Editing a nanobody against an XRE family transcriptional regulator

The target is an XRE family transcriptional regulator from Lachnospiraceae, or possibly one domain of it. The site is mostly helical and mixes hydrophobic side chains with charged ones. The binder is a 116-residue nanobody, numbered sequentially along the chain and not by an antibody scheme. All structures and binding effects here are computed and would need confirming by experiment.

Target sequence: MKNRILKIRKDNKLTQDAFAERLNLSKNFVWMLEKGERIASDRTIADICREFSVNERWIRTGEGEMYKEIEDEVAEVVSELLEESNPFYDLIIGIMETYQGLDSKSQELLKNSAQRLLDNLKKRD

Starting nanobody: EVQLVESGGGLVQAGGSLRLFCAASGFAFSDHIMAWLRQAPGKRREWVALITSRGKAFYADSVKDRFTISRDNAKNTVSLQMNSLKPEDTAIYFCARLYAIIFDLWGQGTQVTVSS

Backbone model:
């Protein structure tokens, strides 16, 4: 749990002070949670999950997706992009097949571009 | 080493059922969206089903209500239950890992042949 609390704070680019302030906690309490000297109460876990849209099962056990809506939104967007009625379907599949033959630098660039495209598609809503 | 290995393919009579399995190794399987895709002779690969890490499933219209994707995060496996099979379902079936909108890891595929 301590490592997952730390991951939530780091992902949101927050200091311990800023993280604590968002949750109405002391900085020292956040430090103790991240060090593992305190175990978060059910209320504290619920507050973290509500503030940062985190799945409670993930924070407690490490299982499942970290964020509630993001993974489901990604899957929904992808299912729409891959519909046979999409006029760009063959191009999209061709890009995915081409990925396998690329060198590591090109693969990394394509993955970064795919993430940016996904982020832009989500902003259209 | 990072890999996906499919199994469970074979020859089946139309109207029959088959269950495919995909074993994952070398990565944090429970954090990834997994998929099944297929490639029929003379066609490009098409998606079949997606499953999120928490088990939410999505299906192509052509297989909806006949196929069921599932996962077992403890065993690092994803499965595809295929019911009411048609000759049109004849294809090589691939397990894949999704990164954003790209399938960045693929298995070698398993052949499914549905005879009429």
């Amino acid at each position: 749990m301590k490592n997952r609390i730390l991951k939530i704070r780091k992902d949101n680019k927050l200091t311990q002070d800023a993280f604590a302030e968002r949750l109405n906690l002391s900085k020292n309490f956040v430090w103790m949670l991240e060090k593992g000297e305190r175990i978060a109460s059910d209320r504290t876990i619920a507050d973290i999950c509500r503030e940062f849209s985190v799945n409670e099962r993930w924070i407690r056990t490490g299982e499942g997706e970290m964020y509630k809506e993001i993974e489901d939104e990604v899957a929904e967007v992808v299912s729409e992009l891959l519909e046979e009625s999409n006029p760009f379907y063959d191009l999209i599949i061709g890009i995915m097949e081409t990925y396998q033959g690329l060198d590591s630098k090109s693969q990394e660039l394509l993955k970064n571009s795919a993430q940016r495209l996904l982020d832009n598609l989500k902003k259209r809503d | 080493e990072v890999q996906l290995v499919e199994s469970g393919g074979g020859l089946v009579q139309a109207g029959g059922s088959l269950r495919l399995f995909c074993a994952a190794s070398g990565f944090a399987f429970s954090d990834h969206i997994m998929a099944w895709l297929r490639q029929a002779p003379g066609k490009r690969r098409e998606w079949v089903a997606l499953i999120t890490s928490r088990g939410k499933a999505f299906y192509a219209d052509s297989v909806k209500d006949r196929f069921t994707i599932s996962r077992d995060n403890a065993k690092n496996t994803v499965s595809l239950q295929m019911n009411s099979l048609k000759p049109e379902d004849t294809a090589i079936y691939f397990c894949a890992r999704l990164y954003a909108i790209i399938f960045d890891l693929w298995g070698q595929g398993t052949q499914v042949t549905v005879s009429s």

Each candidate is made from the current lead, meaning the best design so far, and compared with it. Edits are always to the binder.

1. Ile101 to Val and Ile102 to Pro are under evaluation, and the result is a far looser predicted binder than the starting design. Both isoleucines sit in CDR3: Ile101 meets target Val78, Leu81, Ala114, Leu117 and Leu118, and Ile102 meets target Tyr99, Leu110 and Ala114. The candidate cannot be placed reliably. Valine may underfill this hydrophobic surface and proline may distort the loop, but their effects cannot be separated.

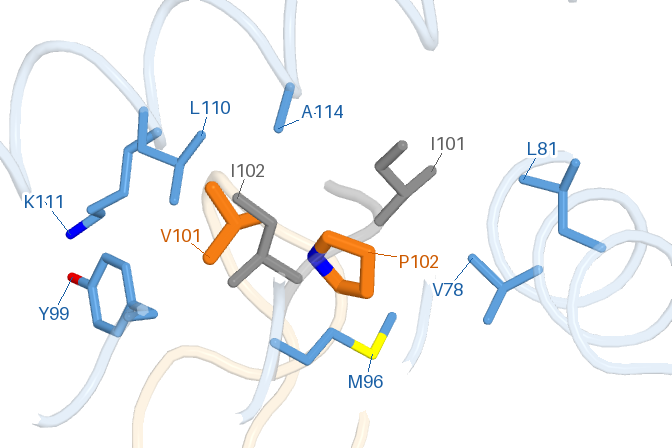
Ile101 to Val and Ile102 to Pro are laid onto the earlier pose near target Val78, Leu81 and Leu110, with old side chains gray, new ones orange and target residues blue. In every panel, a dashed line is a polar contact in that particular model; a bond that most other predictions lack is treated as absent in the text.

2. With Leu50 to Ile and Asp104 to Gln, predicted affinity falls. In the lead, CDR2's Leu50 rests on target Ala75, Val78 and Ser79, while CDR3's Asp104 touches target Tyr99 and forms a salt bridge with target Lys111. No dependable pose emerges, but neutral glutamine cannot make that bridge, and isoleucine's earlier branch point may also fit poorly.

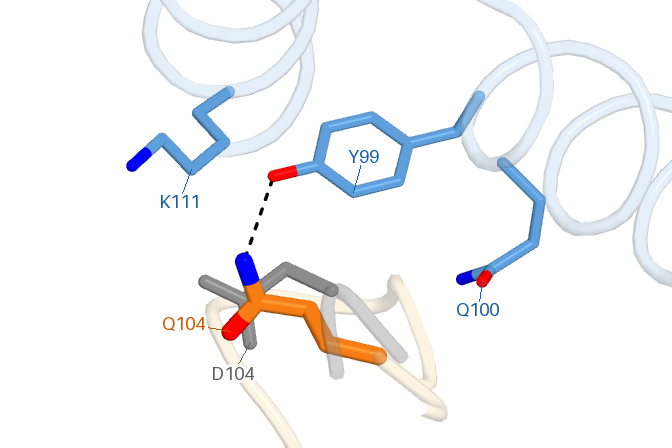
Asp104 to Gln is shown with target Tyr99, Gln100 and Lys111.

3. Incorporating Arg54 to Ser is expected to leave affinity about the same. The CDR2 arginine lies against target Glu65 and forms a salt bridge with target Asp72, whereas serine hydrogen bonds to Asp72. That looks like an even trade in this setting, and the edit is not kept.

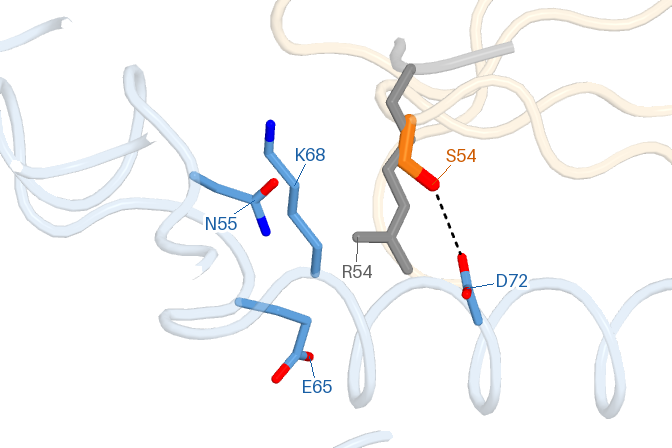
Arg54 to Ser is shown near target Glu65, Lys68 and Asp72.

4. With Tyr99 to Phe, the binder is predicted to bind much as before. Either ring at this CDR3 position leans on target Lys111, suggesting that the hydroxyl adds little here. The starting design remains the current lead.

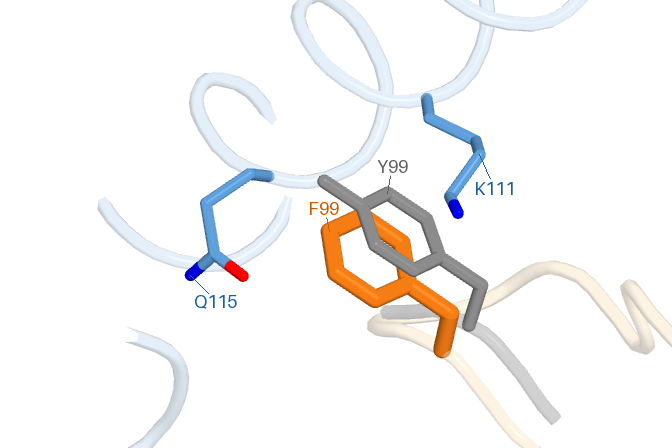
Binder Tyr99 to Phe appears beside target Lys111 and Gln115.

5. The candidate with Phe58 to Pro and Asp104 to Ile is modelled as binding far less tightly. Phe58 in CDR2 covers target Ala75, Glu76 and Ser79. The new contacts are uncertain, but proline removes both that aromatic ring and a backbone NH, while isoleucine gives up the charge that pairs with target Lys111. Either could be costly.

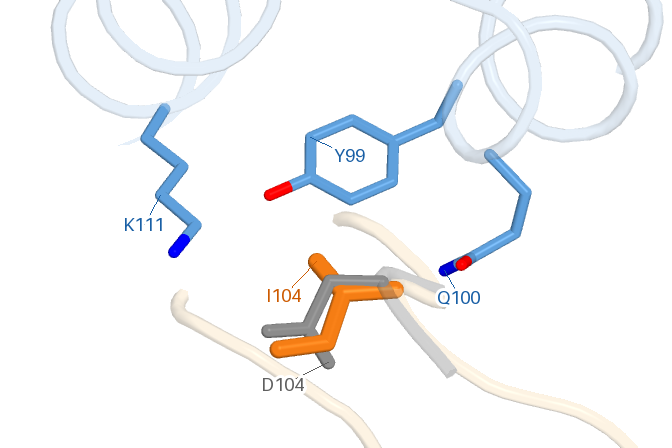
Asp104 to Ile is shown with target Tyr99, Gln100 and Lys111.

6. Thr52 to Lys is tested alone, and the result is a far looser predicted binder. This compact CDR2 residue sits against target Glu71 and Asp72. Lysine suits those acids in charge, yet the candidate has no trustworthy pose. A plausible inference is that the long side chain lacks room.

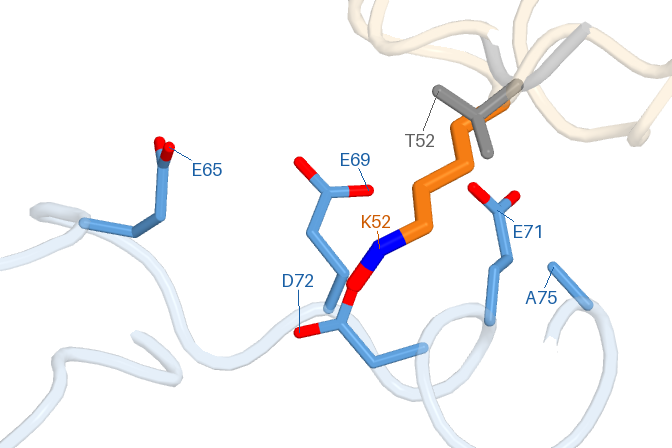
Thr52 to Lys appears near target Glu71, Asp72 and Ala75.

7. With Ala100 to Val and Ile102 to Val, computed affinity drops. Ala100 in CDR3 touches target Ala114 and Gln115. One edit adds branching close to the backbone there, and the other shortens the side chain reaching target Tyr99 and Leu110. Without a reliable pose, poorer packing is only a possible explanation.

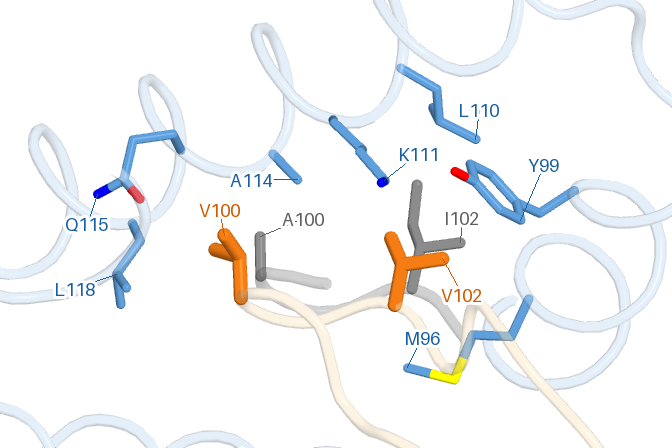
Ala100 to Val and Ile102 to Val are shown near target Tyr99, Leu110, Ala114 and Gln115.

8. Incorporating His32 to Ser, Thr52 to Gly and Tyr99 to Gln is predicted to reduce affinity. His32 in CDR1 only grazes target Glu71, and serine makes no lasting contact. Gly52 merely brushes target Asp72 and Ala75, and Gln99 hardly reaches target Lys111. Binder Ser53 and Arg54 gain backbone hydrogen bonds to target Asp72, but these apparently do not offset the losses.

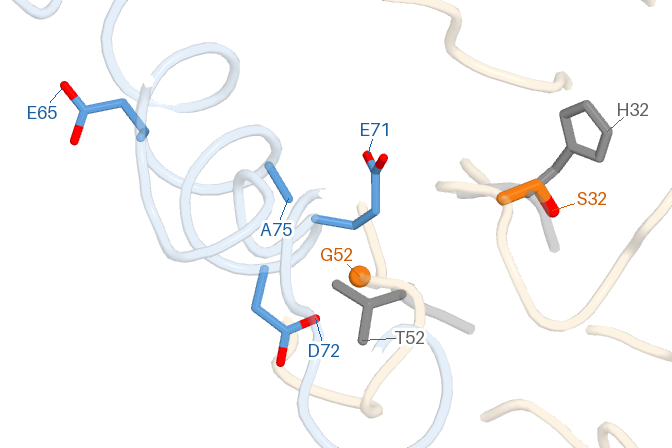
Thr52 to Gly and His32 to Ser are shown with target Glu71, Asp72 and Ala75.

9. With Ala100 to Tyr and Asp104 to Glu, the binder is expected to bind more tightly. Tyr100 keeps alanine's contacts, extends to target Val74 and hydrogen bonds to target Glu65. Glu104 preserves the bridge to target Lys111, and neighbouring Phe103 gains a backbone hydrogen bond to target Gln100. Tyrosine's reach is an attractive explanation, though neither edit is isolated. Both are carried forward in the new lead.

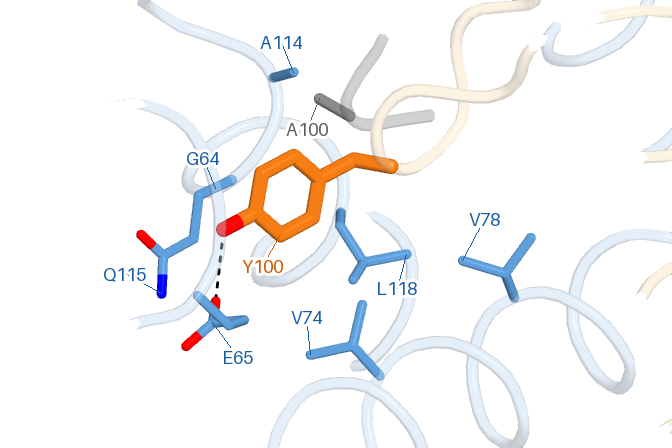
Ala100 to Tyr is shown among target Glu65, Val74, Ala114 and Gln115.

10. The candidate with Asp31 to Ser, Tyr100 to Gly and Glu104 to Asp is computed to bind far less tightly than the current lead. Asp31 in CDR1 lies against target Glu56 and Arg57, while serine only skims target Glu71. Gly100 loses the ring's packing and its hydrogen bond. Asp104 still pairs with target Lys111, so the other two edits seem likelier causes.

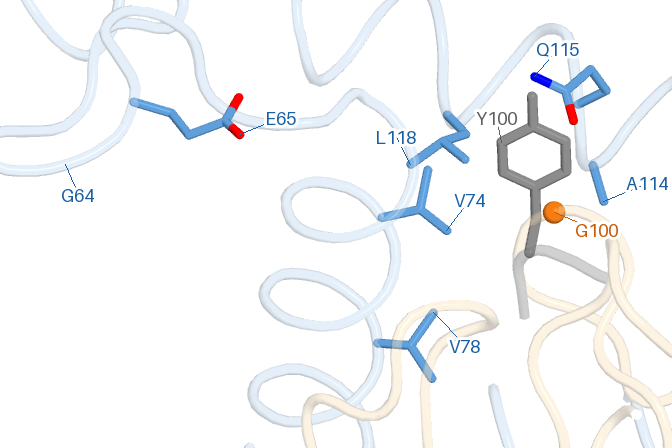
Tyr100 to Gly appears with target Glu65, Val74, Gln115 and Leu118.

11. Arg54 to Ser is evaluated again, now alongside Tyr100 and Glu104, and the result is a tighter predicted binder. Arginine here lies against target Lys68 as well as bridging to Asp72, and serine again hydrogen bonds to Asp72. Removing a positive charge beside Lys68 may help, as may a new backbone hydrogen bond between binder Asp61 and target Glu83. The edit is kept, and the contrast with candidate 3 suggests that its value depends on its surroundings.

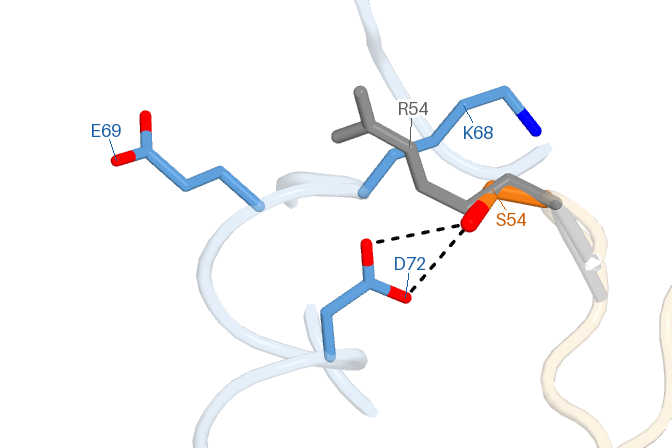
Arg54 to Ser is shown with target Lys68, Glu69 and Asp72.

12. With Lys56 to Arg and Phe103 to Leu, predicted affinity falls sharply. Lys56 in CDR2 rests on target Asp72, and Phe103 in CDR3 on target Leu82 and Met96. Both edits look conservative, but the candidate cannot be positioned with confidence. Leucine may fail to fill the ring's space, or arginine's broader tip may fit badly.

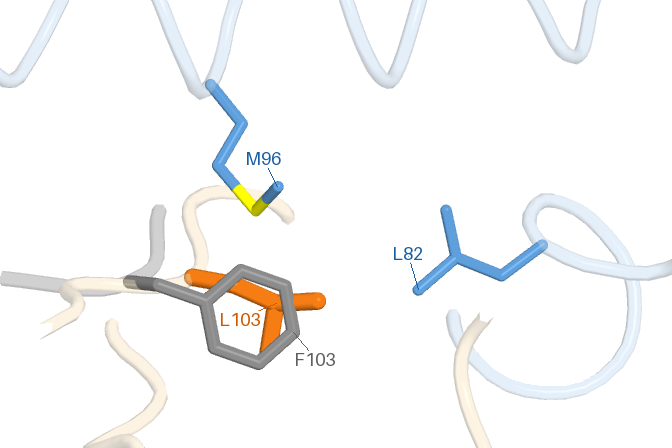
Phe103 to Leu appears beside target Leu82 and Met96.

13. Incorporating Asp31 to Lys is predicted to reduce affinity greatly. Aspartate touches target Arg57 but sits near the like charge of target Glu56. Lysine instead reaches target Tyr67 and forms a salt bridge with target Glu69, while binder His32 loses its hydrogen bond to Arg57. Disturbing the contacts around Arg57 may cost more than the new bridge returns.

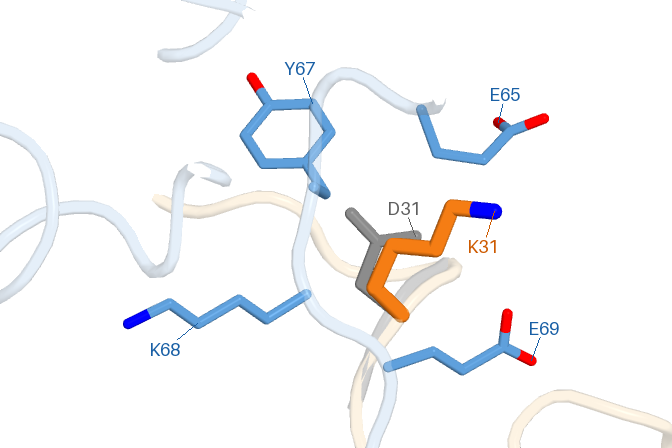
Asp31 to Lys is shown near target Tyr67 and Glu69, with the old binder laid onto the new pose.

14. With Phe58 to Leu and Tyr100 to Leu, the binder is expected to bind far more weakly. Leu58 retains phenylalanine's partners. Tyr100 in the lead spans target Gly64, Glu65, Val74, Ala114, Gln115 and Leu118, whereas leucine holds only Ala114 and has no hydroxyl for Glu65. This points toward position 100 without clearing position 58.

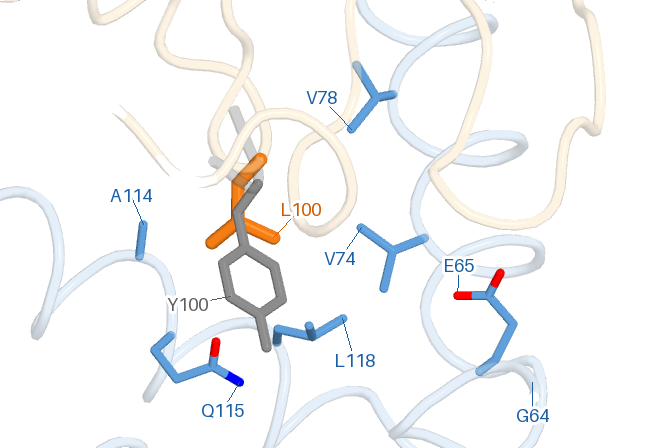
Tyr100 to Leu is shown among target Glu65, Val74, Ala114 and Leu118.

15. The candidate with Asp31 to Tyr, Tyr59 to Arg and Tyr100 to Gly is modelled as binding far less tightly. Tyr31 gains a hydrogen bond to target Glu56, and Arg59 in CDR2 loses only a faint touch on target Glu83. Gly100 is left with glancing contacts, so the missing ring is again a likely contributor.

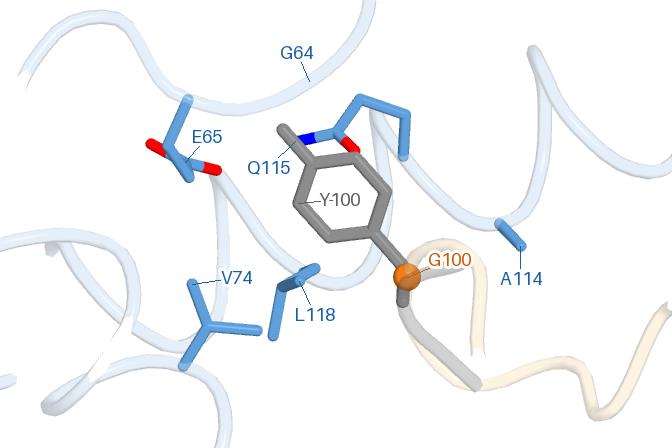
Tyr100 to Gly appears near target Gly64, Glu65, Val74 and Gln115.

16. Asp31 to Gly, Ile33 to Lys and Ile101 to Leu are evaluated together, and the result is a tighter predicted binder. Gly31 removes the negative charge beside target Glu56, which now hydrogen bonds to binder Ser30. Lys33 in CDR1 lies against target Glu71 as isoleucine does, adding a complementary charge though no modelled salt bridge. Leu101 keeps target Val78, Leu82 and Leu118, and exchanges target Ile92 and Leu117 for Leu81. No single edit can take the credit, and all three are kept.

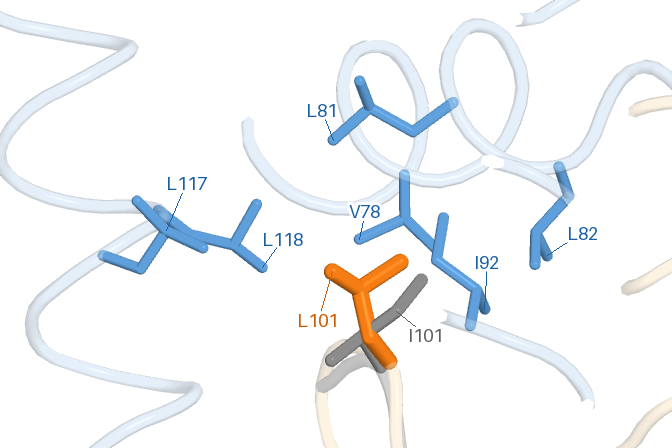
Ile101 to Leu is shown among target Val78, Leu81, Leu82 and Leu118.

Candidate 16 is the best design overall and is predicted to bind far better than the start. It carries Asp31 to Gly, Ile33 to Lys, Arg54 to Ser, Ala100 to Tyr, Ile101 to Leu and Asp104 to Glu.

Final nanobody: EVQLVESGGGLVQAGGSLRLFCAASGFAFSGHKMAWLRQAPGKRREWVALITSSGKAFYADSVKDRFTISRDNAKNTVSLQMNSLKPEDTAIYFCARLYYLIFELWGQGTQVTVSS

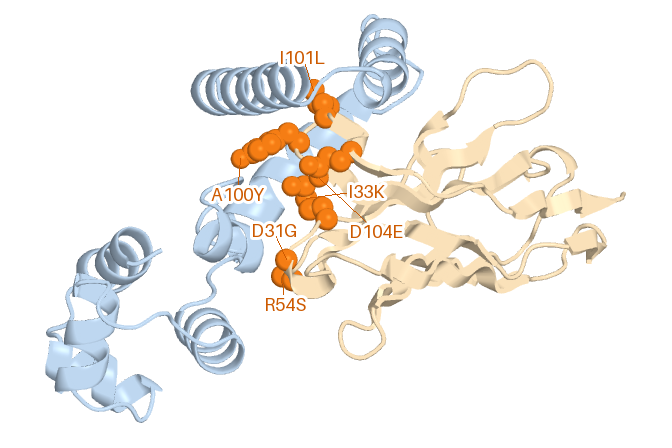
The final complex shows the target in pale blue and the binder in pale orange, with side chains that differ from the start as orange spheres.

Against this target, the predictions favor a CDR3 with a substantial hydrophobic middle and polar ends. That means tyrosine at binder position 100 to reach target Glu65 and Gln115, leucine or isoleucine at 101, isoleucine at 102, phenylalanine at 103, and an acid at 104. In the final model, binder Glu104 pairs with both target Arg57 and Lys111. Binder Phe58 and the unedited framework residues Trp47 and Trp106 extend the packing along the helices.

Near target Glu71 and Asp72, the predictions favor short hydrogen bonding side chains at binder positions 52 to 54, with Gly31 and Lys33 in CDR1 supported only in combination with Leu101. The clearest things to avoid are lysine at binder position 31 or 52, each very costly alone despite nearby acids. Candidates that shrink the hydrophobic CDR3 residues, neutralize position 104 or put proline at 58 or 102 also have weaker predicted binding, although that evidence comes from combined edits.